Substitutions in a nanobody designed against ribosomal protein uL22

The target is large ribosomal subunit protein uL22 from Pelagibacter ubique: MNKKKKINRTKVDTVRSVNNNIRSSVRKLNPILKAIVGKKVDVAIRELQFSAKRITREIRKTVSSAVANAENNNQYDIDKLIVKEAYCGKKVVMKRFRPRAKGRAAPILKPYSTITIILSEAKQMESHGSKS

The starting nanobody, numbered sequentially like the target: QVKLQESGGGLVQPGESLTLSCAVSVRLSNSWLLGWYRQAPGKQREMVASIFGRTNTYYLDSVKGRFTVSRDNTKNTVKLQMNSLKPEDTAIYYCNAIRFGRPGEEAYWGQGTQVTVSS

A model of the two together, with the target as the first chain:
Amino acid sequence: MNKKKKINRTKVDTVRSVNNNIRSSVRKLNPILKAIVGKKVDVAIRELQFSAKRITREIRKTVSSAVANAENNNQYDIDKLIVKEAYCGKKVVMKRFRPRAKGRAAPILKPYSTITIILSEAKQMESHGSKS
Amino acid sequence: QVKLQESGGGLVQPGESLTLSCAVSVRLSNSWLLGWYRQAPGKQREMVASIFGRTNTYYLDSVKGRFTVSRDNTKNTVKLQMNSLKPEDTAIYYCNAIRFGRPGEEAYWGQGTQVTVSS
């Protein structure tokens, strides 16, 4: 029986990155994000690189930022990083008003979304999983 | 301004080997995703092999067992060892790099090197 309590000092086993200025809809983002969940980061980036869509470039940037966050934390092995979660949400729609000579504004609605990428290491299993 | 320069292409006969090399103008680290793509005339560009970190490699199914990608961070190079070459491997081969850890970073591409496998 091995001692297990000393291992639980850190509870952070994920790394995240958020990109909150994505000029696209949740409907266009979701299929791409769902496709990369569960994949290693190099696989995810490779698949995103094949697409010419502007939106996949933004997703790649967000993944790259998450890898940078993991690399800055020496507790992560970047060889083993996987996309644990990848999701988006609707940002508050920004209205941009054009000033007009008569004081009326012409609202311009621009859909924005937020992307969250969460990475974890694939190898978190303990080889001797002791339970007492 | 990262620059990638390929070398090692040429004309070979089927069954022969080539080693492609790509020199990167900046220091490499294991957080670079490095790879090789190829494009045959009239076809879309396809990934042939990539390496991320020390041990995380990917190979296109048709080249598995014949091609080996490697990196040498001290020489700022990535190599593609191509064994048992076939006429279907004829293409322009491009070096590709993505530097993780630089938000806003695009993929970098080399100019390509021609590999021709003839009968």
């Amino acid at each position: 029986m091995n001692k297990k309590k000393k291992i639980n000092r850190t509870k952070v086993d994920t790394v995240r990155s958020v990109n909150n200025n994505i000029r696209s809809s949740v409907r266009k983002l979701n299929p791409i994000l769902k496709a990369i969940v569960g994949k290693k980061v190099d696989v995810a980036i490779r698949e995103l690189q094949f697409s010419a869509k502007r939106i996949t470039r933004e997703i790649r940037k967000t993944v790259s930022s998450a890898v940078a966050n993991a690399e800055n934390n020496n507790q992560y092995d970047i060889d083993k990083l996987i996309v644990k979660e990848a999701y988006c949400g609707k940002k508050v729609v920004m209205k941009r008003f054009r000033p007009r000579a008569k004081g009326r504004a012409a609202p311009i609605l621009k859909p924005y979304s937020t992307i969250t990428i969460i990475l974890s290491e694939a190898k978190q299993m303990e080889s001797h999983g002791s339970k007492s | 301004q990262v620059k990638l320069q390929e070398s090692g292409g040429g004309l070979v006969q089927p069954g022969e080997s080539l080693t492609l090399s790509c020199a990167v103008s900046v220091r490499l680290s294991n957080s670079w995703l490095l790879g090789w793509y190829r494009q045959a005339p009239g076809k879309q560009r396809e990934m042939v092999a990539s390496i991320f970190g020390r041990t995380n490699t990917y190979y296109l199914d048709s080249v598995k067992g014949r091609f080996t990608v490697s990196r040498d961070n001290t020489k700022n190079t990535v190599k593609l060892q191509m064994n048992s070459l076939k006429p279907e491997d004829t293409a322009i081969y491009y070096c590709n790099a993505i530097r993780f850890g630089r938000p806003g970073e695009e993929a970098y591409w080399g100019q390509g090197t021609q590999v021709t496998v003839s009968s």

All structures and effects on binding described here are computed estimates that have not been tested by experiment.

Consider p.Gly101Thr + p.Arg102Pro in the binder's CDR3. Relative to the starting design, predicted affinity is raised. Gly101 makes a backbone hydrogen bond to the target's Ser64, whereas Thr101 has no consistent partner, and the binder's Glu105 now bonds to that serine instead. Pro102 rests against the target's Ala68, where the arginine had no stable contact. A rigid, nonpolar ring plausibly suits this helical surface, though the two substitutions cannot be separated. This variant becomes the reference.

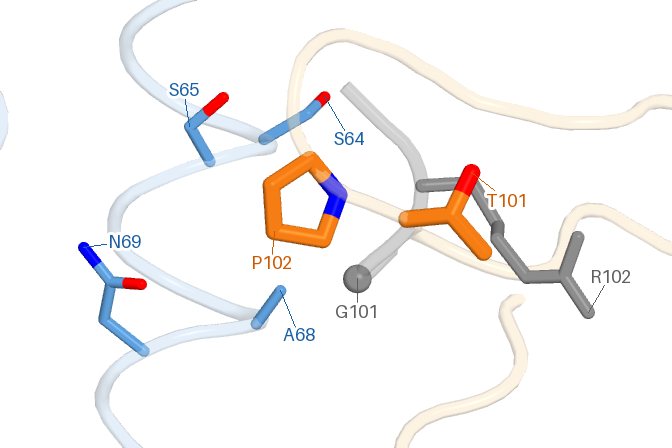
The p.Gly101Thr + p.Arg102Pro site, with old side chains gray, new ones orange, and target residues Ser64, Ser65, Ala68 and Asn69 blue. The close-ups each come from a single predicted structure, whose polar contacts are dashed; the description keeps to bonds found in a majority of the models.

Owing to p.Gly53Ala + p.Arg54Ser in CDR2, the complex is predicted to weaken sharply. In the reference, Gly53 grazes the target's Ile78 and Asp79, and the Arg54 backbone hydrogen-bonds to Asp79. The variant cannot be placed reliably, so its contacts are unknown. Crowding at the glycine or loss of a positive charge beside the aspartate could be responsible. The reference stands.

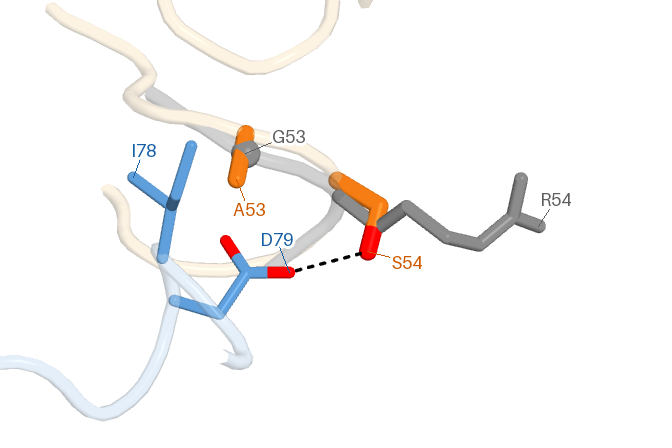
The p.Gly53Ala + p.Arg54Ser site beside target Ile78 and Asp79.

Introduced into the reference, p.Arg54Ser + p.Asn56Asp is a major setback for predicted binding. Besides the Arg54 backbone bond, this stretch of CDR2 offers Asn56, which hydrogen-bonds to the target's Lys40 and the backbone of its Asp79. Again no trustworthy pose emerges. Removing a positive charge and adding a negative one probably suits this acidic patch poorly, and both substitutions are dropped.

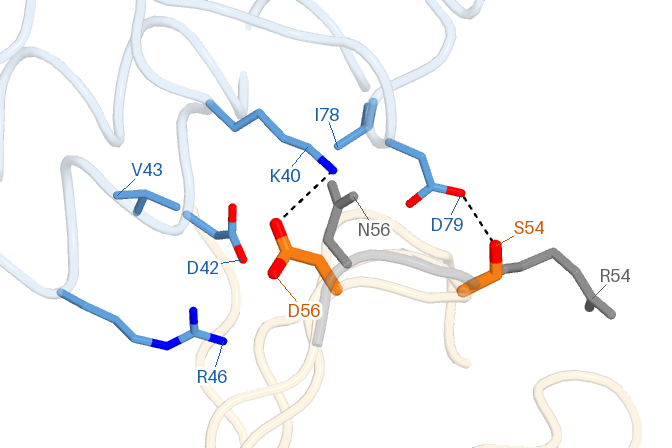
The p.Arg54Ser + p.Asn56Asp site, with target Lys40, Asp42, Arg46 and Asp79.

With p.Ile98Leu + p.Pro103Ser in CDR3, predicted affinity rises. Ile98 only brushes the target's Gln49, while Leu98 brushes Ile45 as well. Pro103 lies at the edge of the target's Lys61 and Ser65, and Ser103 keeps only the light touch on Lys61. The clearer change is next door, where the binder's Pro102 trades its contact with Ala68 for a backbone hydrogen bond to the target's Ser65. Removing one of two consecutive prolines may let the loop settle differently. Both substitutions join the reference.

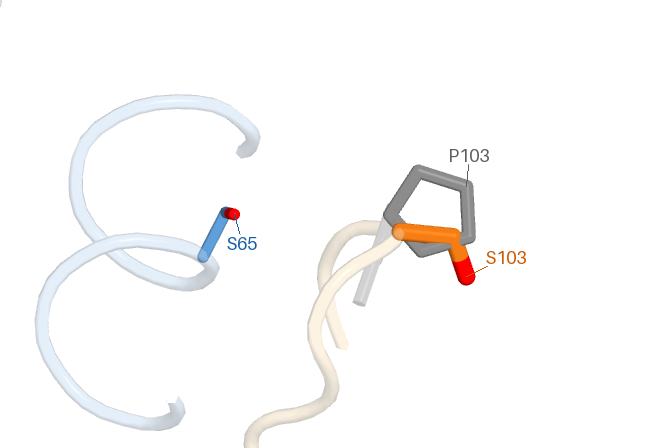
The p.Pro103Ser substitution near target Ser65.

As a result of p.Ser31Leu + p.Tyr58Ser, the modeled complex weakens greatly. Ser31 in CDR1 hydrogen-bonds to the target's Glu71; leucine still lies against Glu71 and Ile78 but cannot supply that bond. In CDR2, Tyr58 leans on the target's Arg46, whereas the shorter Ser58 bonds to Asp42. Despite some new hydrogen bonds elsewhere, the binder's Ser29 loses Glu71, and Thr55 and Asn56 lose bonds to Asp79, suggesting that both loops are disturbed. Neither change is kept.

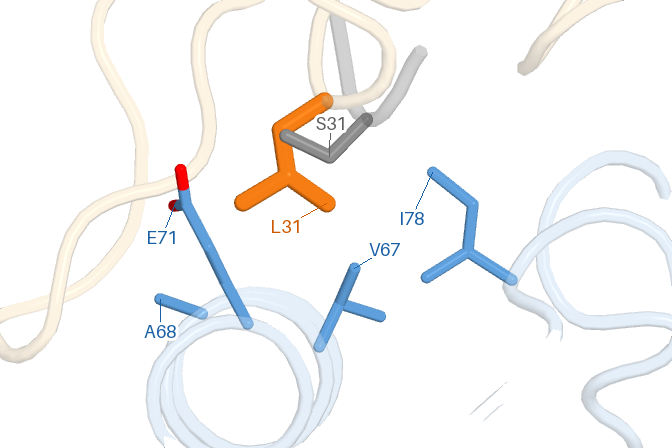
The p.Ser31Leu substitution among target Val67, Ala68, Glu71 and Ile78.

The pair p.Thr55Ser + p.Gly104Ala is a large setback for computed binding. Thr55 in CDR2 hydrogen-bonds to the target's Asp79 through both backbone and side chain, but Ser55 hardly reaches it. Gly104 in CDR3 skims the target's Lys61, Ser64 and Ser65, while alanine makes no lasting contact. Threonine's branch may hold its hydroxyl in place, and glycine may permit a turn that alanine resists. The reference is unchanged.

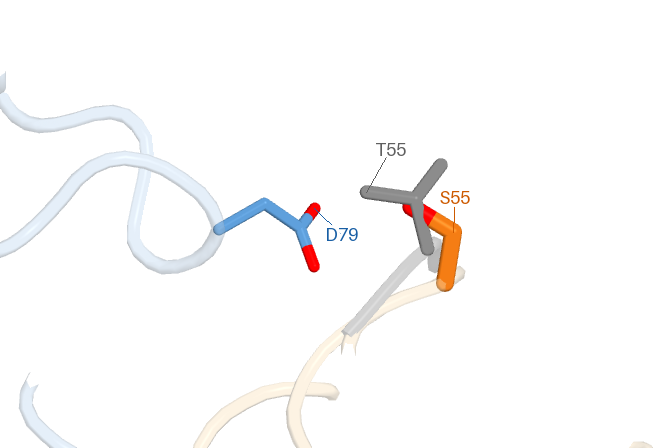
The p.Thr55Ser substitution next to target Asp79.

Take p.Phe100Leu + p.Glu105Asp, both in CDR3. Predicted affinity is higher than that of the reference. Leu100 covers the target's Ile45, Ser64 and Val67 as phenylalanine did, and Ala68 passes to the binder's Pro102. Asp105 preserves the salt bridge to the target's Arg60 and the hydrogen bond to Ser64, and now nestles against Lys61 and Ser64. The binder's Asn56 also gains a bond to Asp79, although Ser31 loses touch with Ile78. Smaller side chains of similar chemistry may seat the loop more snugly. This variant is the new reference.

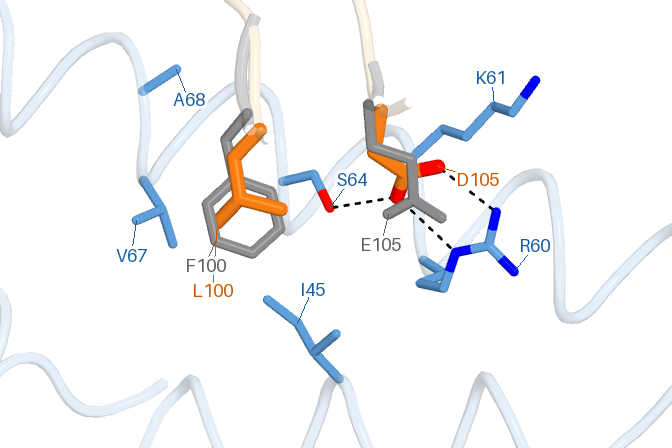
The p.Phe100Leu + p.Glu105Asp site, with target Ile45, Arg60, Lys61, Ser64, Val67 and Ala68.

Owing to p.Ser31Ile + p.Phe52Leu, the complex is expected to be much weaker. Phe52 in CDR2 spans the target's Val41, Asp42, Val67 and Ile78, but leucine reaches only Asp42. Ile31 gives up the serine's hold on Glu71. The binder's Trp32 moves onto the target's Val41, Ile45 and Val67, while Ser29, Arg54 and Thr55 lose hydrogen bonds. The aromatic ring seems to fill this largely hydrophobic patch better than leucine, though position 31 may share the blame. The variant is set aside.

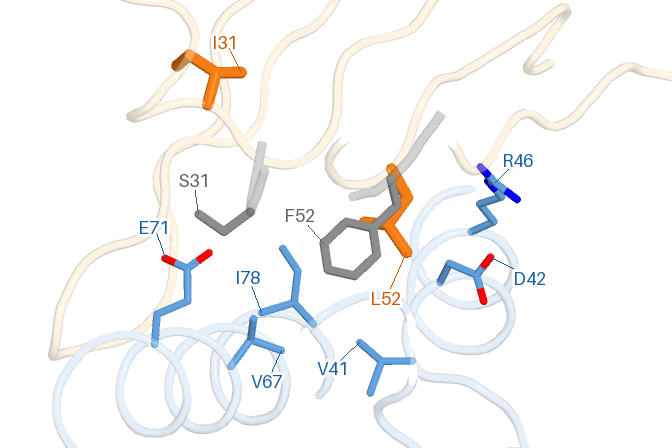
The p.Ser31Ile + p.Phe52Leu site, with target Val41, Asp42, Val67, Glu71 and Ile78.

Placed in the reference, p.Ser31Leu + p.Gly53Ala sets predicted binding back severely. Leu31 has no stable contact where serine bonded to the target's Glu71, and Ala53 presses against Ile78 where glycine merely grazed Asp79. The pose shifts: the binder's Trp32 meets the target's Ile45, Ser64 and Val67, while Ser29 leaves Glu71 and Asn56 leaves Lys40 and Asp42. There may be little room for added bulk at either position. The reference stays.

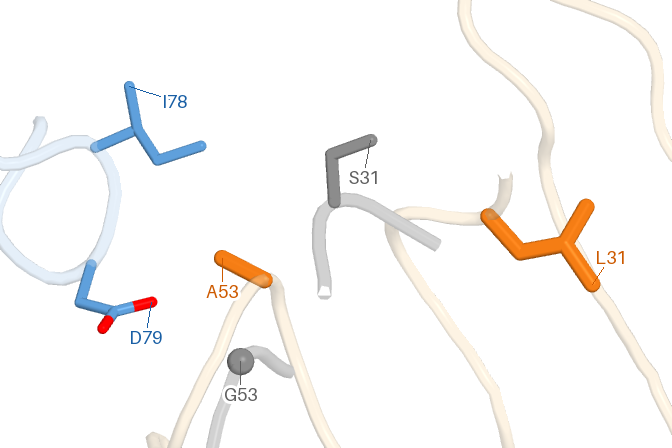
The p.Ser31Leu + p.Gly53Ala variant near target Ile78 and Asp79, with the old binder superimposed on the new pose.

Consider p.Leu98Ile + p.Gly104Tyr in CDR3. Predicted affinity falls far below that of the reference. Isoleucine touches the target's Gln49 just as leucine does, and Tyr104 finds no regular partner on the helix that glycine skimmed. A few contacts appear elsewhere, but the binder's Asn56 loses interactions with the target's Lys40, Asp42 and Asp79. The local contacts explain little, although a need for glycine at 104 would fit the alanine result too. Both changes are discarded.

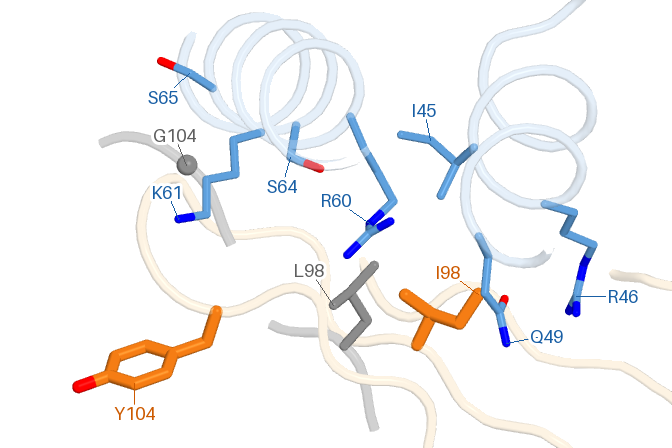
The p.Leu98Ile + p.Gly104Tyr site, with target Ile45, Gln49, Lys61, Ser64 and Ser65.

With p.Ser31Gly + p.Ile51Leu, the modeled complex holds about as well as before. Gly31 hydrogen-bonds to the target's Glu71 through its backbone, standing in for the serine hydroxyl. Neither isoleucine nor leucine at CDR2 position 51 engages the target, and the binder's Arg54 adds a contact with Asp79. Position 31 thus seems to need a small residue able to bond to the glutamate, rather than serine specifically. With no clear gain, the reference is retained.

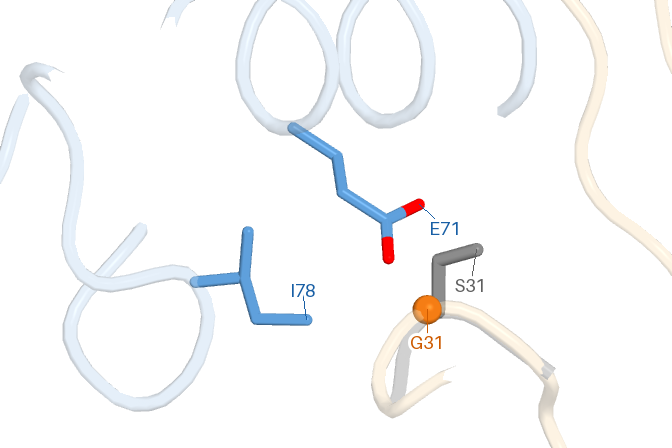
The p.Ser31Gly substitution beside target Glu71 and Ile78.

For predicted binding, p.Thr55Tyr + p.Leu98Ala is a large step backward. Tyr55 keeps the backbone bond to the target's Asp79 and also lies against it, but Ala98 no longer reaches Gln49 as leucine did. The binder's Asp105 loses its contact with Lys61 and its bond to Ser64, and Asn56 slips off Asp42. Shortening residue 98 may leave CDR3 unsupported, though the bulky tyrosine could also contribute. Neither is carried forward.

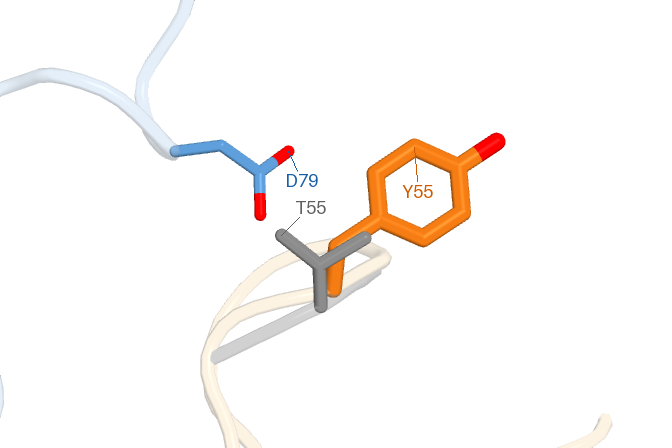
The p.Thr55Tyr substitution at target Asp79.

Now take p.Leu33Ile + p.Tyr58Ser, which lowers predicted affinity steeply. In CDR1, Ile33 retains leucine's contact with the target's Ile45 and adds Asp42. Ser58 hydrogen-bonds to the target's Arg46 in place of the tyrosine's packing. The binder's Asn56 rearranges, bonding to Asp42 but losing a bond to Asp79, and Asp105 leaves Lys61. A small polar group apparently cannot replace a broad ring against the arginine, although serine is never tested alone. The reference holds.

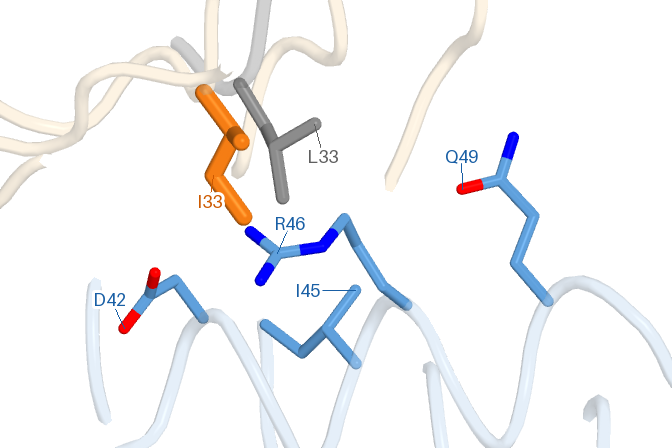
The p.Leu33Ile substitution among target Asp42, Ile45, Arg46 and Gln49.

Owing to p.Leu33Val + p.Tyr58Leu, the complex weakens in the prediction, though less drastically. Val33 meets the target's Arg46 instead of Ile45, while Leu58 keeps the tyrosine's Arg46 contact and adds Asp42 and Val43. The binder's Leu34 and Asn96 gain hydrogen bonds to Arg46, but Asn56 again loses interactions with Asp42 and Asp79. Bulk at 58 may soften the loss, yet the extra contacts do not amount to an improvement, and the variant is dropped.

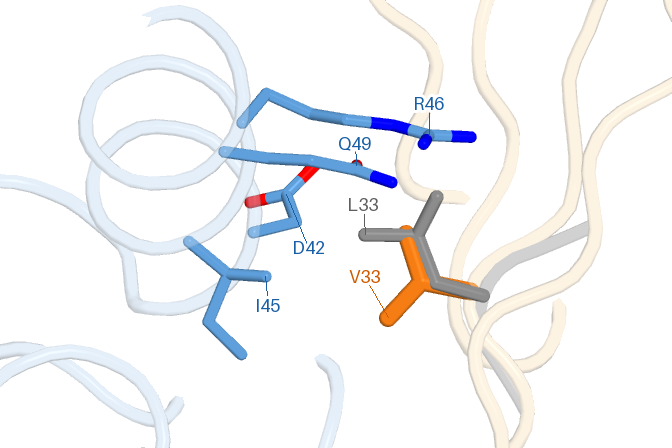
The p.Leu33Val substitution, with target Asp42, Ile45, Arg46 and Gln49.

Introduced together, p.Ser31Met + p.Leu98Lys are a severe setback for predicted binding. They replace the serine bonded to the target's Glu71 and the leucine resting on its Gln49, and the variant has no dependable pose. Methionine fits the pattern of poorly tolerated bulk at 31, and lysine may bring unwelcome charge near the target's Ile45, but both explanations are conjecture. The reference is kept.

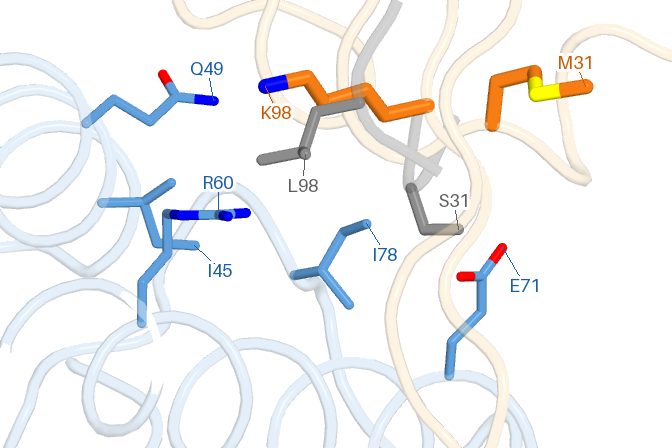
The p.Ser31Met + p.Leu98Lys sites, with target Ile45, Gln49, Arg60, Glu71 and Ile78.

The best design overall carries p.Ile98Leu + p.Phe100Leu + p.Gly101Thr + p.Arg102Pro + p.Pro103Ser + p.Glu105Asp, all in CDR3. It is predicted to bind far better than the starting nanobody, with a confidently modeled interface.

Its sequence is: QVKLQESGGGLVQPGESLTLSCAVSVRLSNSWLLGWYRQAPGKQREMVASIFGRTNTYYLDSVKGRFTVSRDNTKNTVKLQMNSLKPEDTAIYYCNALRLTPSGDEAYWGQGTQVTVSS

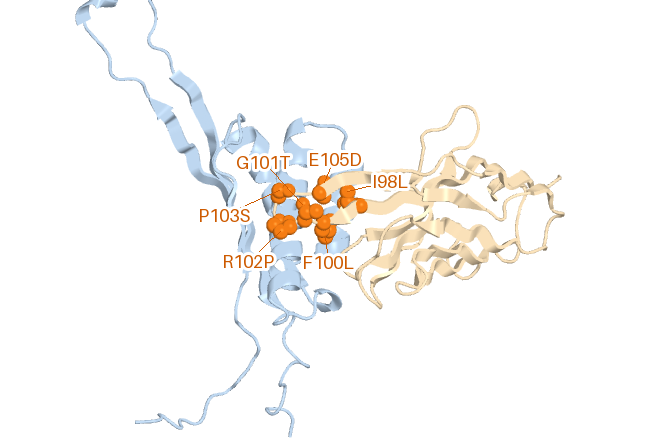
The whole final complex, with the target pale blue, the binder pale orange, and side chains that differ from the start as orange spheres.

On this mostly helical face of uL22, the predictions favor a hydrophobic center with polar anchors around it. The center takes the binder's aromatic Phe52 over the target's Val41, Val67 and Ile78, Leu33 and Leu100 against Ile45, Leu98 by Gln49, and Pro102 at Ser65 and Ala68. The target's Arg46 is met by the binder's Tyr58, framework Met47 and the hydrogen-bonding Ser50. At the edges, the short acidic Asp105 pairs with the target's Arg60 and Ser64, the small Ser29 and Ser31 bond to Glu71, and Arg54, Thr55 and Asn56 hold Asp79 through a salt bridge and hydrogen bonds, with Asn56 also reaching Lys40.

The predictions disfavor bulky hydrophobic residues at binder position 31, any side chain at glycines 53 and 104, smaller residues at 52 and 58, alanine or lysine at 98, and changes to the CDR2 residues around the target's Asp79. Since every variant combines two substitutions, these preferences are inferred from patterns rather than established for single residues.